The target is 5-carboxymethyl-2-hydroxymuconate isomerase from Alphaproteobacteria, modelled with this sequence: MAHLSFEYSANLEPELDLQAFCDLMRDVMRDSGVFPLGGIRVRGTRVDVCAVASGEPEIAFIDMTVRMGQGRDEATRTEVTETLYSAAEDWLRPRIGETPFALSLEIMEIDARFAEKRFNSLHAFLKAKDVSGG

The starting design is a 93-residue minibinder: QDVPDPNQVYSPAQAQRLLDLLKEFLEDAARRRGLSPRDEYNILLLAAMYRMLRMRAARGNQAGIRNAVRVTLEVLRAVDQGYARRFRAIARE

This is the structural model for those sequences.
Amino acid sequence: MAHLSFEYSANLEPELDLQAFCDLMRDVMRDSGVFPLGGIRVRGTRVDVCAVASGEPEIAFIDMTVRMGQGRDEATRTEVTETLYSAAEDWLRPRIGETPFALSLEIMEIDARFAEKRFNSLHAFLKAKDVSGG
Amino acid sequence: QDVPDPNQVYSPAQAQRLLDLLKEFLEDAARRRGLSPRDEYNILLLAAMYRMLRMRAARGNQAGIRNAVRVTLEVLRAVDQGYARRFRAIARE
């Protein structure tokens, strides 16, 4: 199980294709090989009400939080953090231009004792797609 | 069959040669003009794979290296078949 949630300031919505950003981040998670595809979820939330730094309306941000299951060592968590942050940065830099902007990412572990996910048909859906291959 | 051996063991020297070639490609790609959106997207994926491969090679994580090599080759074939052939050749050494 792996969730990437990003909150973004509303002033970015007309300037960025945030669905494309969402898709890129999912594909980086998939291609890392650390997470099964059926367990990956990436989502964005628009922040309409915020006060950032000195308060100018052009100041923008994206805050990312990765929640992942336990059992992966610190080296793996470091690889995930660095890879996802760098991929986001690479996509964002040419698109942000001179906008005053902050990008952050943090990682949290999901305590398996207090998590439930048994209703999930995505793995079966993905298996059915493979049968229809090319 | 275009995939490397799923049980390949990558020596440090072999992994370094793969990294060097992928870095060479990424530097070449940074100078290209008129890239399609699909090519730009795949180059971002390859940059991510370069970072993962480098970190995994430094730790000797053989399963992680094998995964990174496999994915890199798949994406690289979609962007530049010349580099993909060179990358595969090193991966099979």

The site spans two helical stretches of the target, roughly Asp23 to Ser32 and Ala75 to Trp91. Acidic residues (Asp27, Asp31, Glu79, Glu82 and Asp90) lie alongside the nonpolar Leu24, Val28 and Trp91. The binder covers this surface with one face of helix 2, from Tyr41 to Arg59, while Asn67 and Val71 reach it from helix 3. All structures and effects on binding described here are computational predictions, not measurements.

## Step 1: Arg51→Asn

Binder Arg51, in helix 2, rests against target Ser86 and forms a salt bridge with Asp90. With Arg51→Asn, the predicted hold of the binder on the target is essentially unchanged. The short, neutral asparagine only grazes target Thr83 and Ser86, which suggests that the bridge is dispensable. The starting design remains the running best.

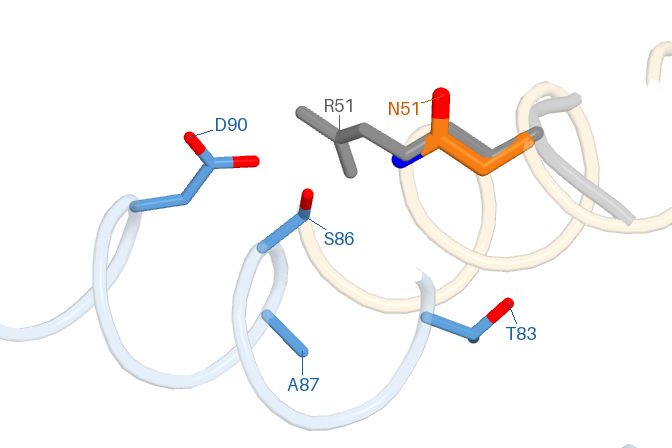
Arg51→Asn, with the old side chain in gray, the new one in orange, and target Thr83, Ser86, Ala87 and Asp90 in blue. Dashes in these pictures mark polar contacts in a single prediction; only those that persist from model to model count as bonds in the text.

## Step 2: Met52→His and Met55→Ile

In helix 2, binder Met52 contacts target Ser32 and Thr83, and Met55 lies against target Glu79 and Glu82. With both mutations, the binder is predicted to bind less tightly, and the pair is dropped. His52 keeps its neighbors and adds a hydrogen bond to Glu79, but Ile55 loses Glu82, and binder Asn67 loses its bond to the Ser32 backbone. Flexible methionines may fit better, though neither mutation can be singled out.

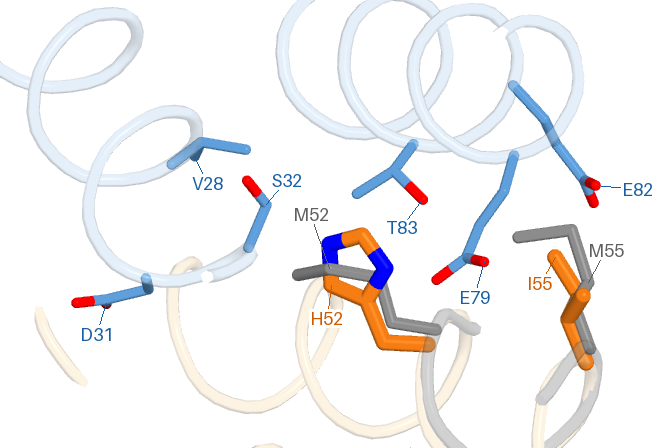
Met52→His and Met55→Ile near target Ser32, Glu79, Glu82 and Thr83.

## Step 3: Met55→His

Binder Met55, which lies against target Glu79 and Glu82, now changes alone. In the model, Met55→His seems inconsequential for binding, and it is not kept. Histidine trades Glu82 for target Ala75 and still touches Glu79, so this position appears to tolerate some variation.

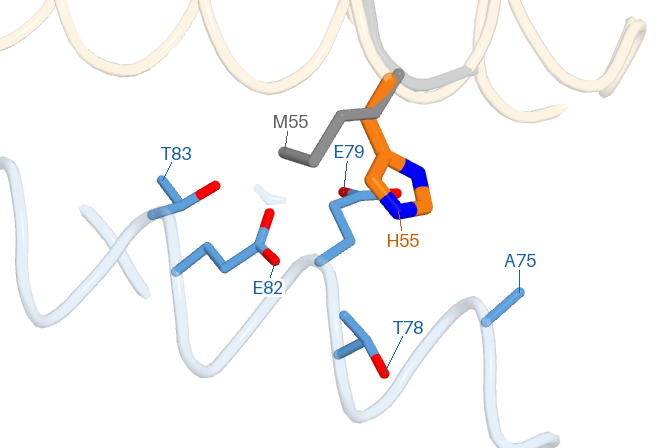
Met55→His near target Ala75, Glu79 and Glu82.

## Step 4: Met55→Tyr and Arg59→Met

Binder Met55 touches target Glu79 and Glu82. One turn along, Arg59 forms salt bridges with target Asp73 and Glu79 and touches Ala75. Judged against the running best, this variant's predicted hold is looser, and it is set aside. Tyr55 retains only Glu79, and Met59 just brushes Ala75. Removing a positive charge beside two acids is a plausible cost, although the bulky tyrosine may contribute.

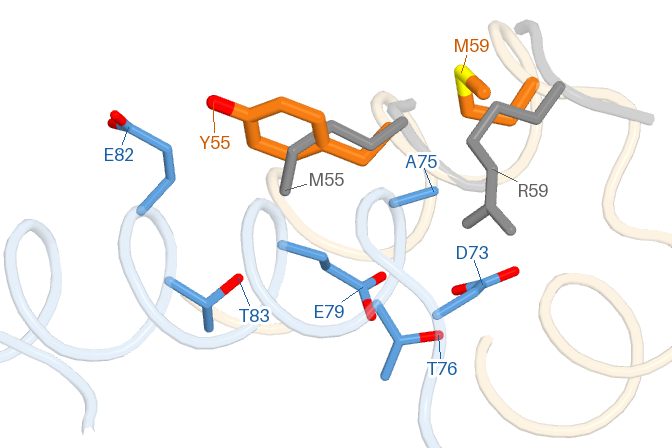
Met55→Tyr and Arg59→Met near target Asp73, Ala75, Glu79 and Glu82.

## Step 5: Met55→His and Arg56→Lys

Binder Met55 sits on target Glu79 and Glu82, while its neighbor Arg56 hydrogen-bonds to the backbone of target Ser32 and pairs with Glu79. With both mutations, the modelled hold loosens, and neither is kept. His55 again meets target Ala75 and Glu79, and Lys56 preserves both arginine interactions, but binder Asn67 loses its bond to Ser32. Because Met55→His alone is neutral, lysine is the likelier cause, hinting that arginine's shape matters as well as its charge.

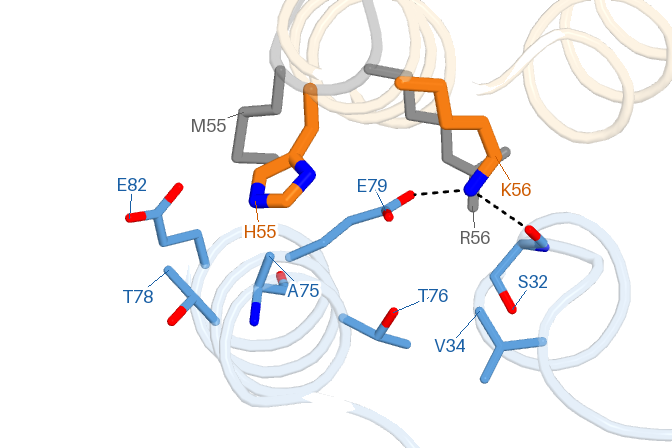
Met55→His and Arg56→Lys near target Ser32, Ala75, Glu79 and Glu82.

## Step 6: Tyr41→Ala and Arg56→Lys

Binder Tyr41, early in helix 2, lies against target Leu24 and Asp27 and hydrogen-bonds to Asp27 and the Asp23 backbone. Arg56 links target Ser32 and Glu79. With both replaced, the binder is predicted to bind far less tightly, and the variant is discarded. The model cannot place it reliably, so its contacts are unknown. Alanine lacks both ring and hydroxyl, which probably adds to any cost of the lysine.

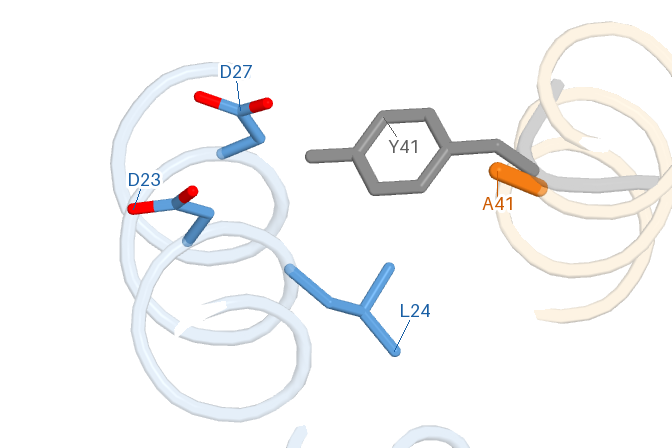
Tyr41→Ala, with the variant laid onto the earlier design's pose, near target Asp23, Leu24 and Asp27.

## Step 7: Leu44→Phe

Binder Leu44, in helix 2, nestles among target Leu24, Asp90 and Trp91. Placed in the running best, Leu44→Phe seems to make little difference to predicted binding, and it is not carried forward. Phenylalanine meets the same three residues, so there appears to be room for a larger nonpolar group but no reward. Elsewhere, binder Leu45 gains contact with Leu24, and binder Arg59 loses its bridge to target Asp73.

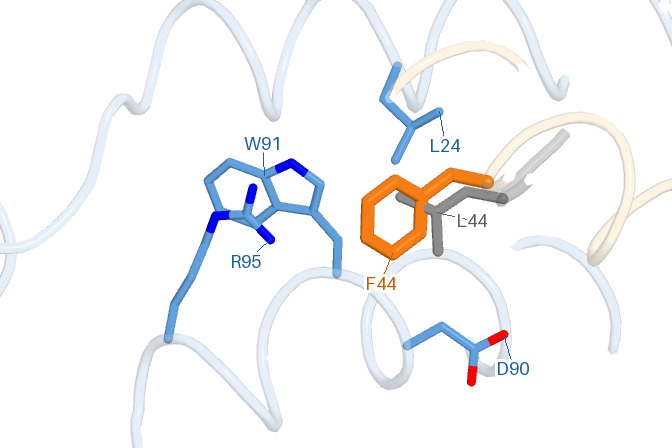
Leu44→Phe near target Leu24, Asp90, Trp91 and Arg95.

## Step 8: Tyr41→Leu and Ala47→Tyr

Binder Tyr41 engages target Asp23, Leu24 and Asp27, whereas Ala47, in the same helix, only skims target Asp90. Compared with the running best, this variant's computed hold is far looser, and it is dropped. No dependable bound arrangement emerges. Leucine cannot make tyrosine's hydrogen bonds, and a large ring at position 47 might crowd the interface; either could be responsible.

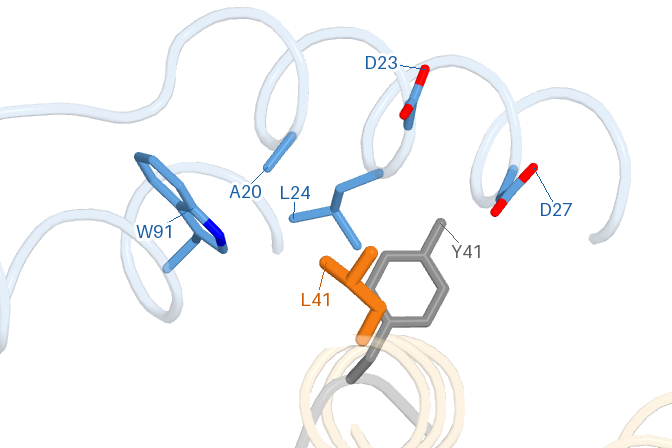
Tyr41→Leu near target Asp23, Leu24, Asp27 and Trp91.

## Step 9: Arg56→Thr

Binder Arg56, which ties the backbone of target Ser32 to Glu79, changes alone. With Arg56→Thr, the predicted hold loosens sharply, and the running best stands. The variant's position on the target is uncertain. A short, uncharged threonine presumably cannot span the two sides of the site as arginine does.

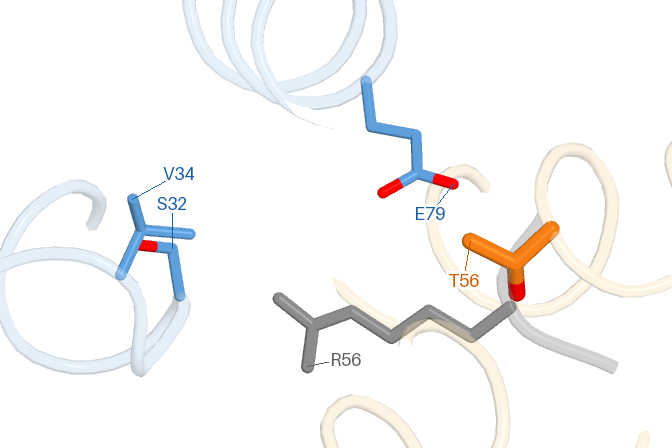
Arg56→Thr near target Ser32, Val34 and Glu79.

## Step 10: Leu44→Ser and Arg59→Glu

Binder Leu44 contacts target Leu24, Asp90 and Trp91, and Arg59 pairs with target Asp73 and Glu79. With these mutations, the modelled binder appears to bind less tightly, and the pair is not kept. Ser44 retains only Leu24, Glu59 finds no stable partner, and several nearby contacts shift. Lost nonpolar burial and repulsion between acids are both reasonable explanations.

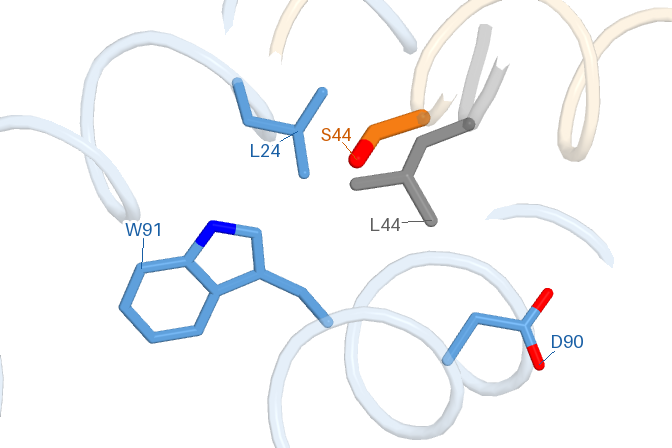
Leu44→Ser near target Leu24, Asp90 and Trp91.

## Step 11: Leu44→Val and Arg59→His

The same binder residues change: Leu44, beside target Leu24, Asp90 and Trp91, and Arg59, beside target Asp73, Ala75 and Glu79. This combination seems unfavorable to predicted binding and is set aside. Val44 gains target Ala87 but loses Trp91, and His59 makes no lasting contact. A new salt bridge from binder Glu40 to target Arg95 apparently fails to compensate, and the two mutations again cannot be separated.

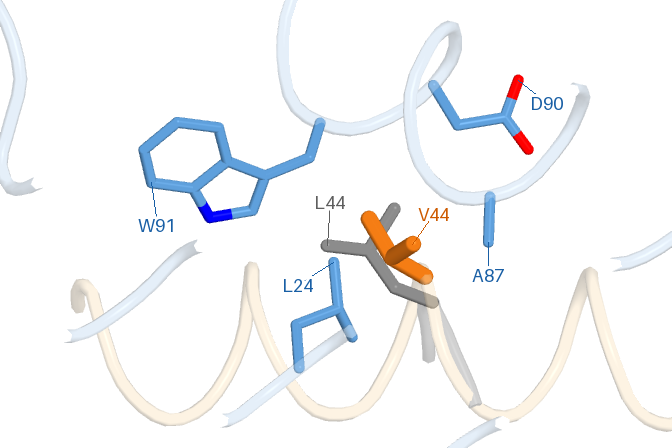
Leu44→Val near target Leu24, Ala87, Asp90 and Trp91.

## Step 12: Val75→Leu

Binder Val75, in helix 3, has no consistent contact with the target. Judged against the running best, the Val75→Leu variant's predicted hold is firmer, and it becomes the new running best. Leu75 only grazes target Asp31, too little to explain the gain. Leucine favors helices more than valine does and may help steady helix 3.

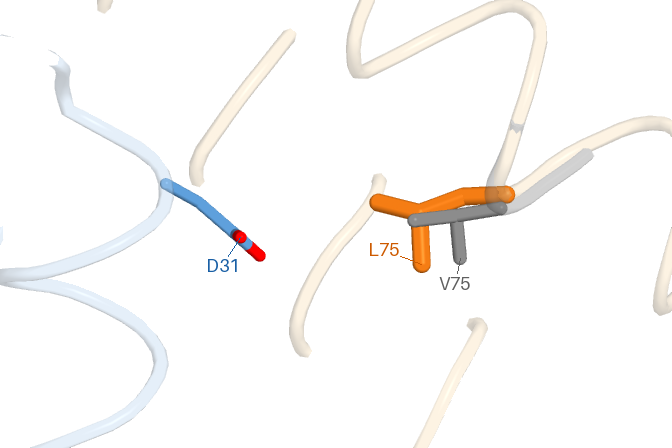
Val75→Leu near target Asp31.

## Step 13: Tyr41→Ile

In the new running best, binder Tyr41 touches target Leu24 and hydrogen-bonds to Asp27 and the Asp23 backbone. With Tyr41→Ile, the computed hold loosens greatly, and the mutation is discarded. The model finds no reliable placement. This single mutation agrees with the alanine and leucine pairs in suggesting that an aliphatic side chain cannot replace a hydrogen-bonding ring here.

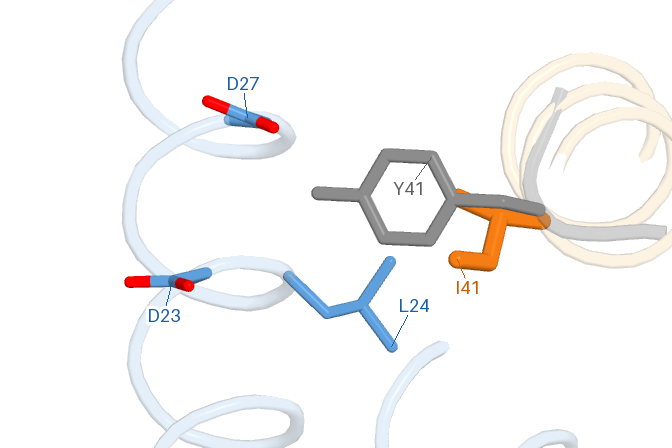
Tyr41→Ile, with the variant laid onto the earlier design's pose, near target Asp23, Leu24 and Asp27.

## Step 14: Arg56→His

Binder Arg56 still connects target Ser32 and Glu79. With Arg56→His, the binder is expected to bind much less tightly, so arginine stays. Histidine keeps the Ser32 bond but loses the Glu79 bridge. Binder Arg51 also shifts from target Ser86 and Asp90 to Glu82 and Thr83, and binder Tyr41 loses its bond to target Asp23. Removing the long cation seems to unsettle contacts along the helix.

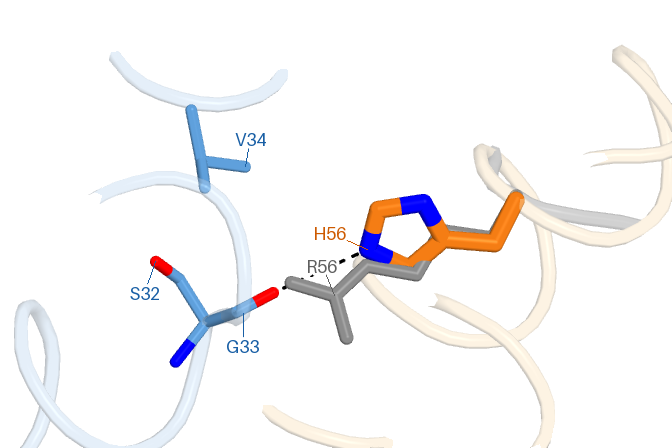
Arg56→His, with the old binder laid onto the new pose, near target Ser32, Gly33 and Val34.

## Step 15: Asn61→Asp and Arg88→Tyr

Binder Asn61 lies in a loop and Arg88 in helix 4, and neither contacts the target steadily. Placed in the running best, the pair seems favorable to predicted binding, and both mutations are carried forward with Leu75. Neither new residue has a stable target partner, so contacts do not explain the result. An effect on the binder's own fold is possible, from either mutation or both.

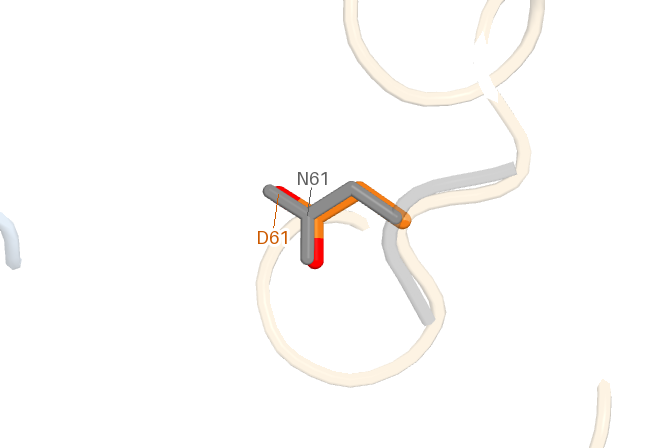
Asn61→Asp, with no target residue close enough to be drawn.

## Step 16: Arg56→Thr and Val71→Lys

Binder Arg56 engages target Ser32 and Glu79, and Val71, in helix 3, rests on target Asp31. Relative to the running best, this variant's modelled hold is far looser, and it is dropped. Thr56 makes no persistent contact. Lys71 forms a salt bridge with Asp31 but approaches the like charge of target Arg30. Binder Arg51 loses its bridge to target Asp90, while binder Arg59 gains one to target Asp73. Given step 9, the loss of Arg56 could suffice to explain the outcome.

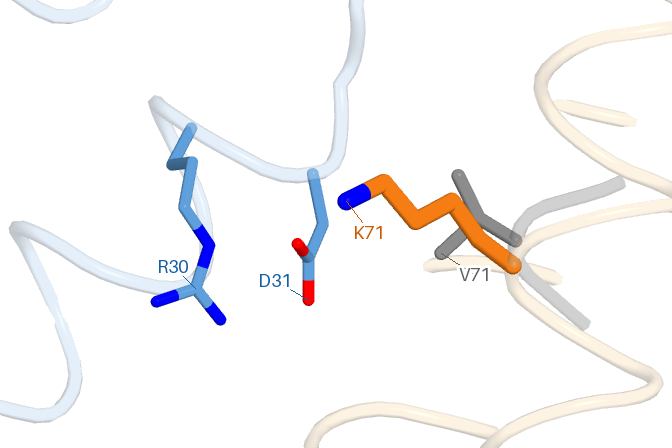
Val71→Lys near target Arg30 and Asp31.

## Step 17: Tyr41→His and Arg51→Lys

Binder Tyr41 hydrogen-bonds to target Asp23 and Asp27 and touches Leu24, while Arg51 meets target Ser86 and Asp90. With both mutations, the predicted hold tightens, and the variant becomes the running best. His41 lies against Asp23, Leu24 and Asp27, keeping the hydrogen bond only to Asp27, and Lys51 preserves arginine's contacts. Binder Glu40 gains a salt bridge to target Arg95, and Leu45 gains target Leu24 and Val28. The smaller ring may let the helix settle closer, but neither mutation is tested alone.

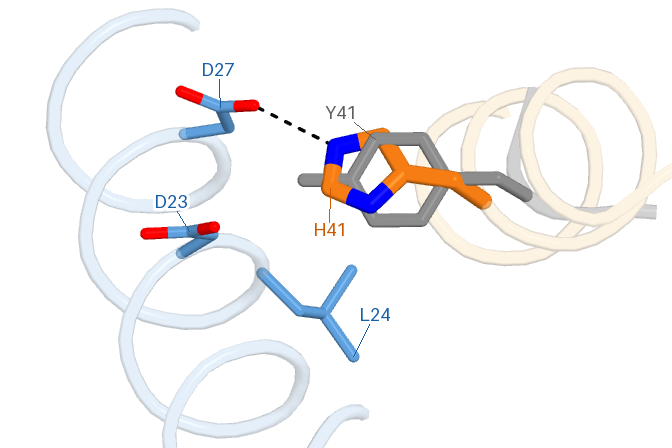
Tyr41→His near target Asp23, Leu24 and Asp27.

## The overall best design

The top-ranked variant carries Tyr41→His, Arg51→Lys, Asn61→Asp, Val75→Leu and Arg88→Tyr. It is predicted to bind far better than the starting design, and its interface is modelled with confidence.

Its sequence is: QDVPDPNQVYSPAQAQRLLDLLKEFLEDAARRRGLSPRDEHNILLLAAMYKMLRMRAARGDQAGIRNAVRVTLELLRAVDQGYARRFYAIARE

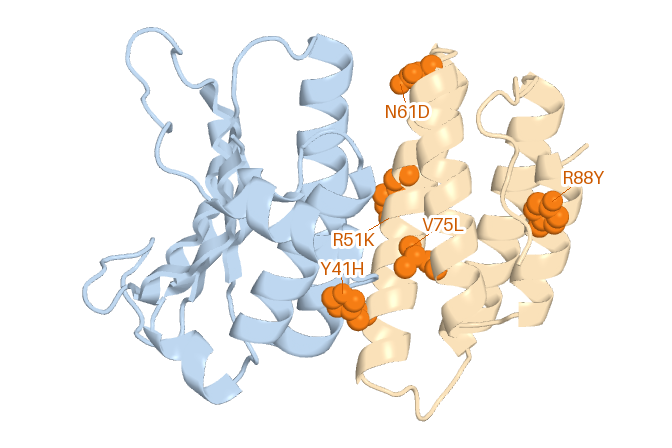
The whole final complex, with the target in pale blue, the binder in pale orange, and side chains that differ from the start as orange spheres.

## What the target asks of a binder

The predictions favor a helix with two sensitive anchors. Position 41 does best with a ring that can hydrogen-bond to target Asp27, either tyrosine or, alongside Lys51, histidine. Position 56 does best with arginine, reaching both the backbone of target Ser32 and the charge of Glu79. Between them, nonpolar binder Leu44, Leu45, Ala48, Met49 and Met52 cover the surface around target Leu24, Val28, Ser32 and Trp91. Binder Arg59 and Glu40 supply complementary charges at the ends, and Asn67 and Val71 add support at target Asp31 and Ser32.

The predictions tolerate asparagine at binder position 51, histidine at 55 and phenylalanine at 44. They also favor Leu75 and the Asp61 and Tyr88 pair, so residues with little or no target contact deserve attention. They most clearly disfavor aliphatic residues at 41 and threonine or histidine at 56. On the weaker evidence of paired mutations, they also argue against lysine at 56, smaller residues at 44, the His52 and Ile55 combination, and loss of the positive charge at 59.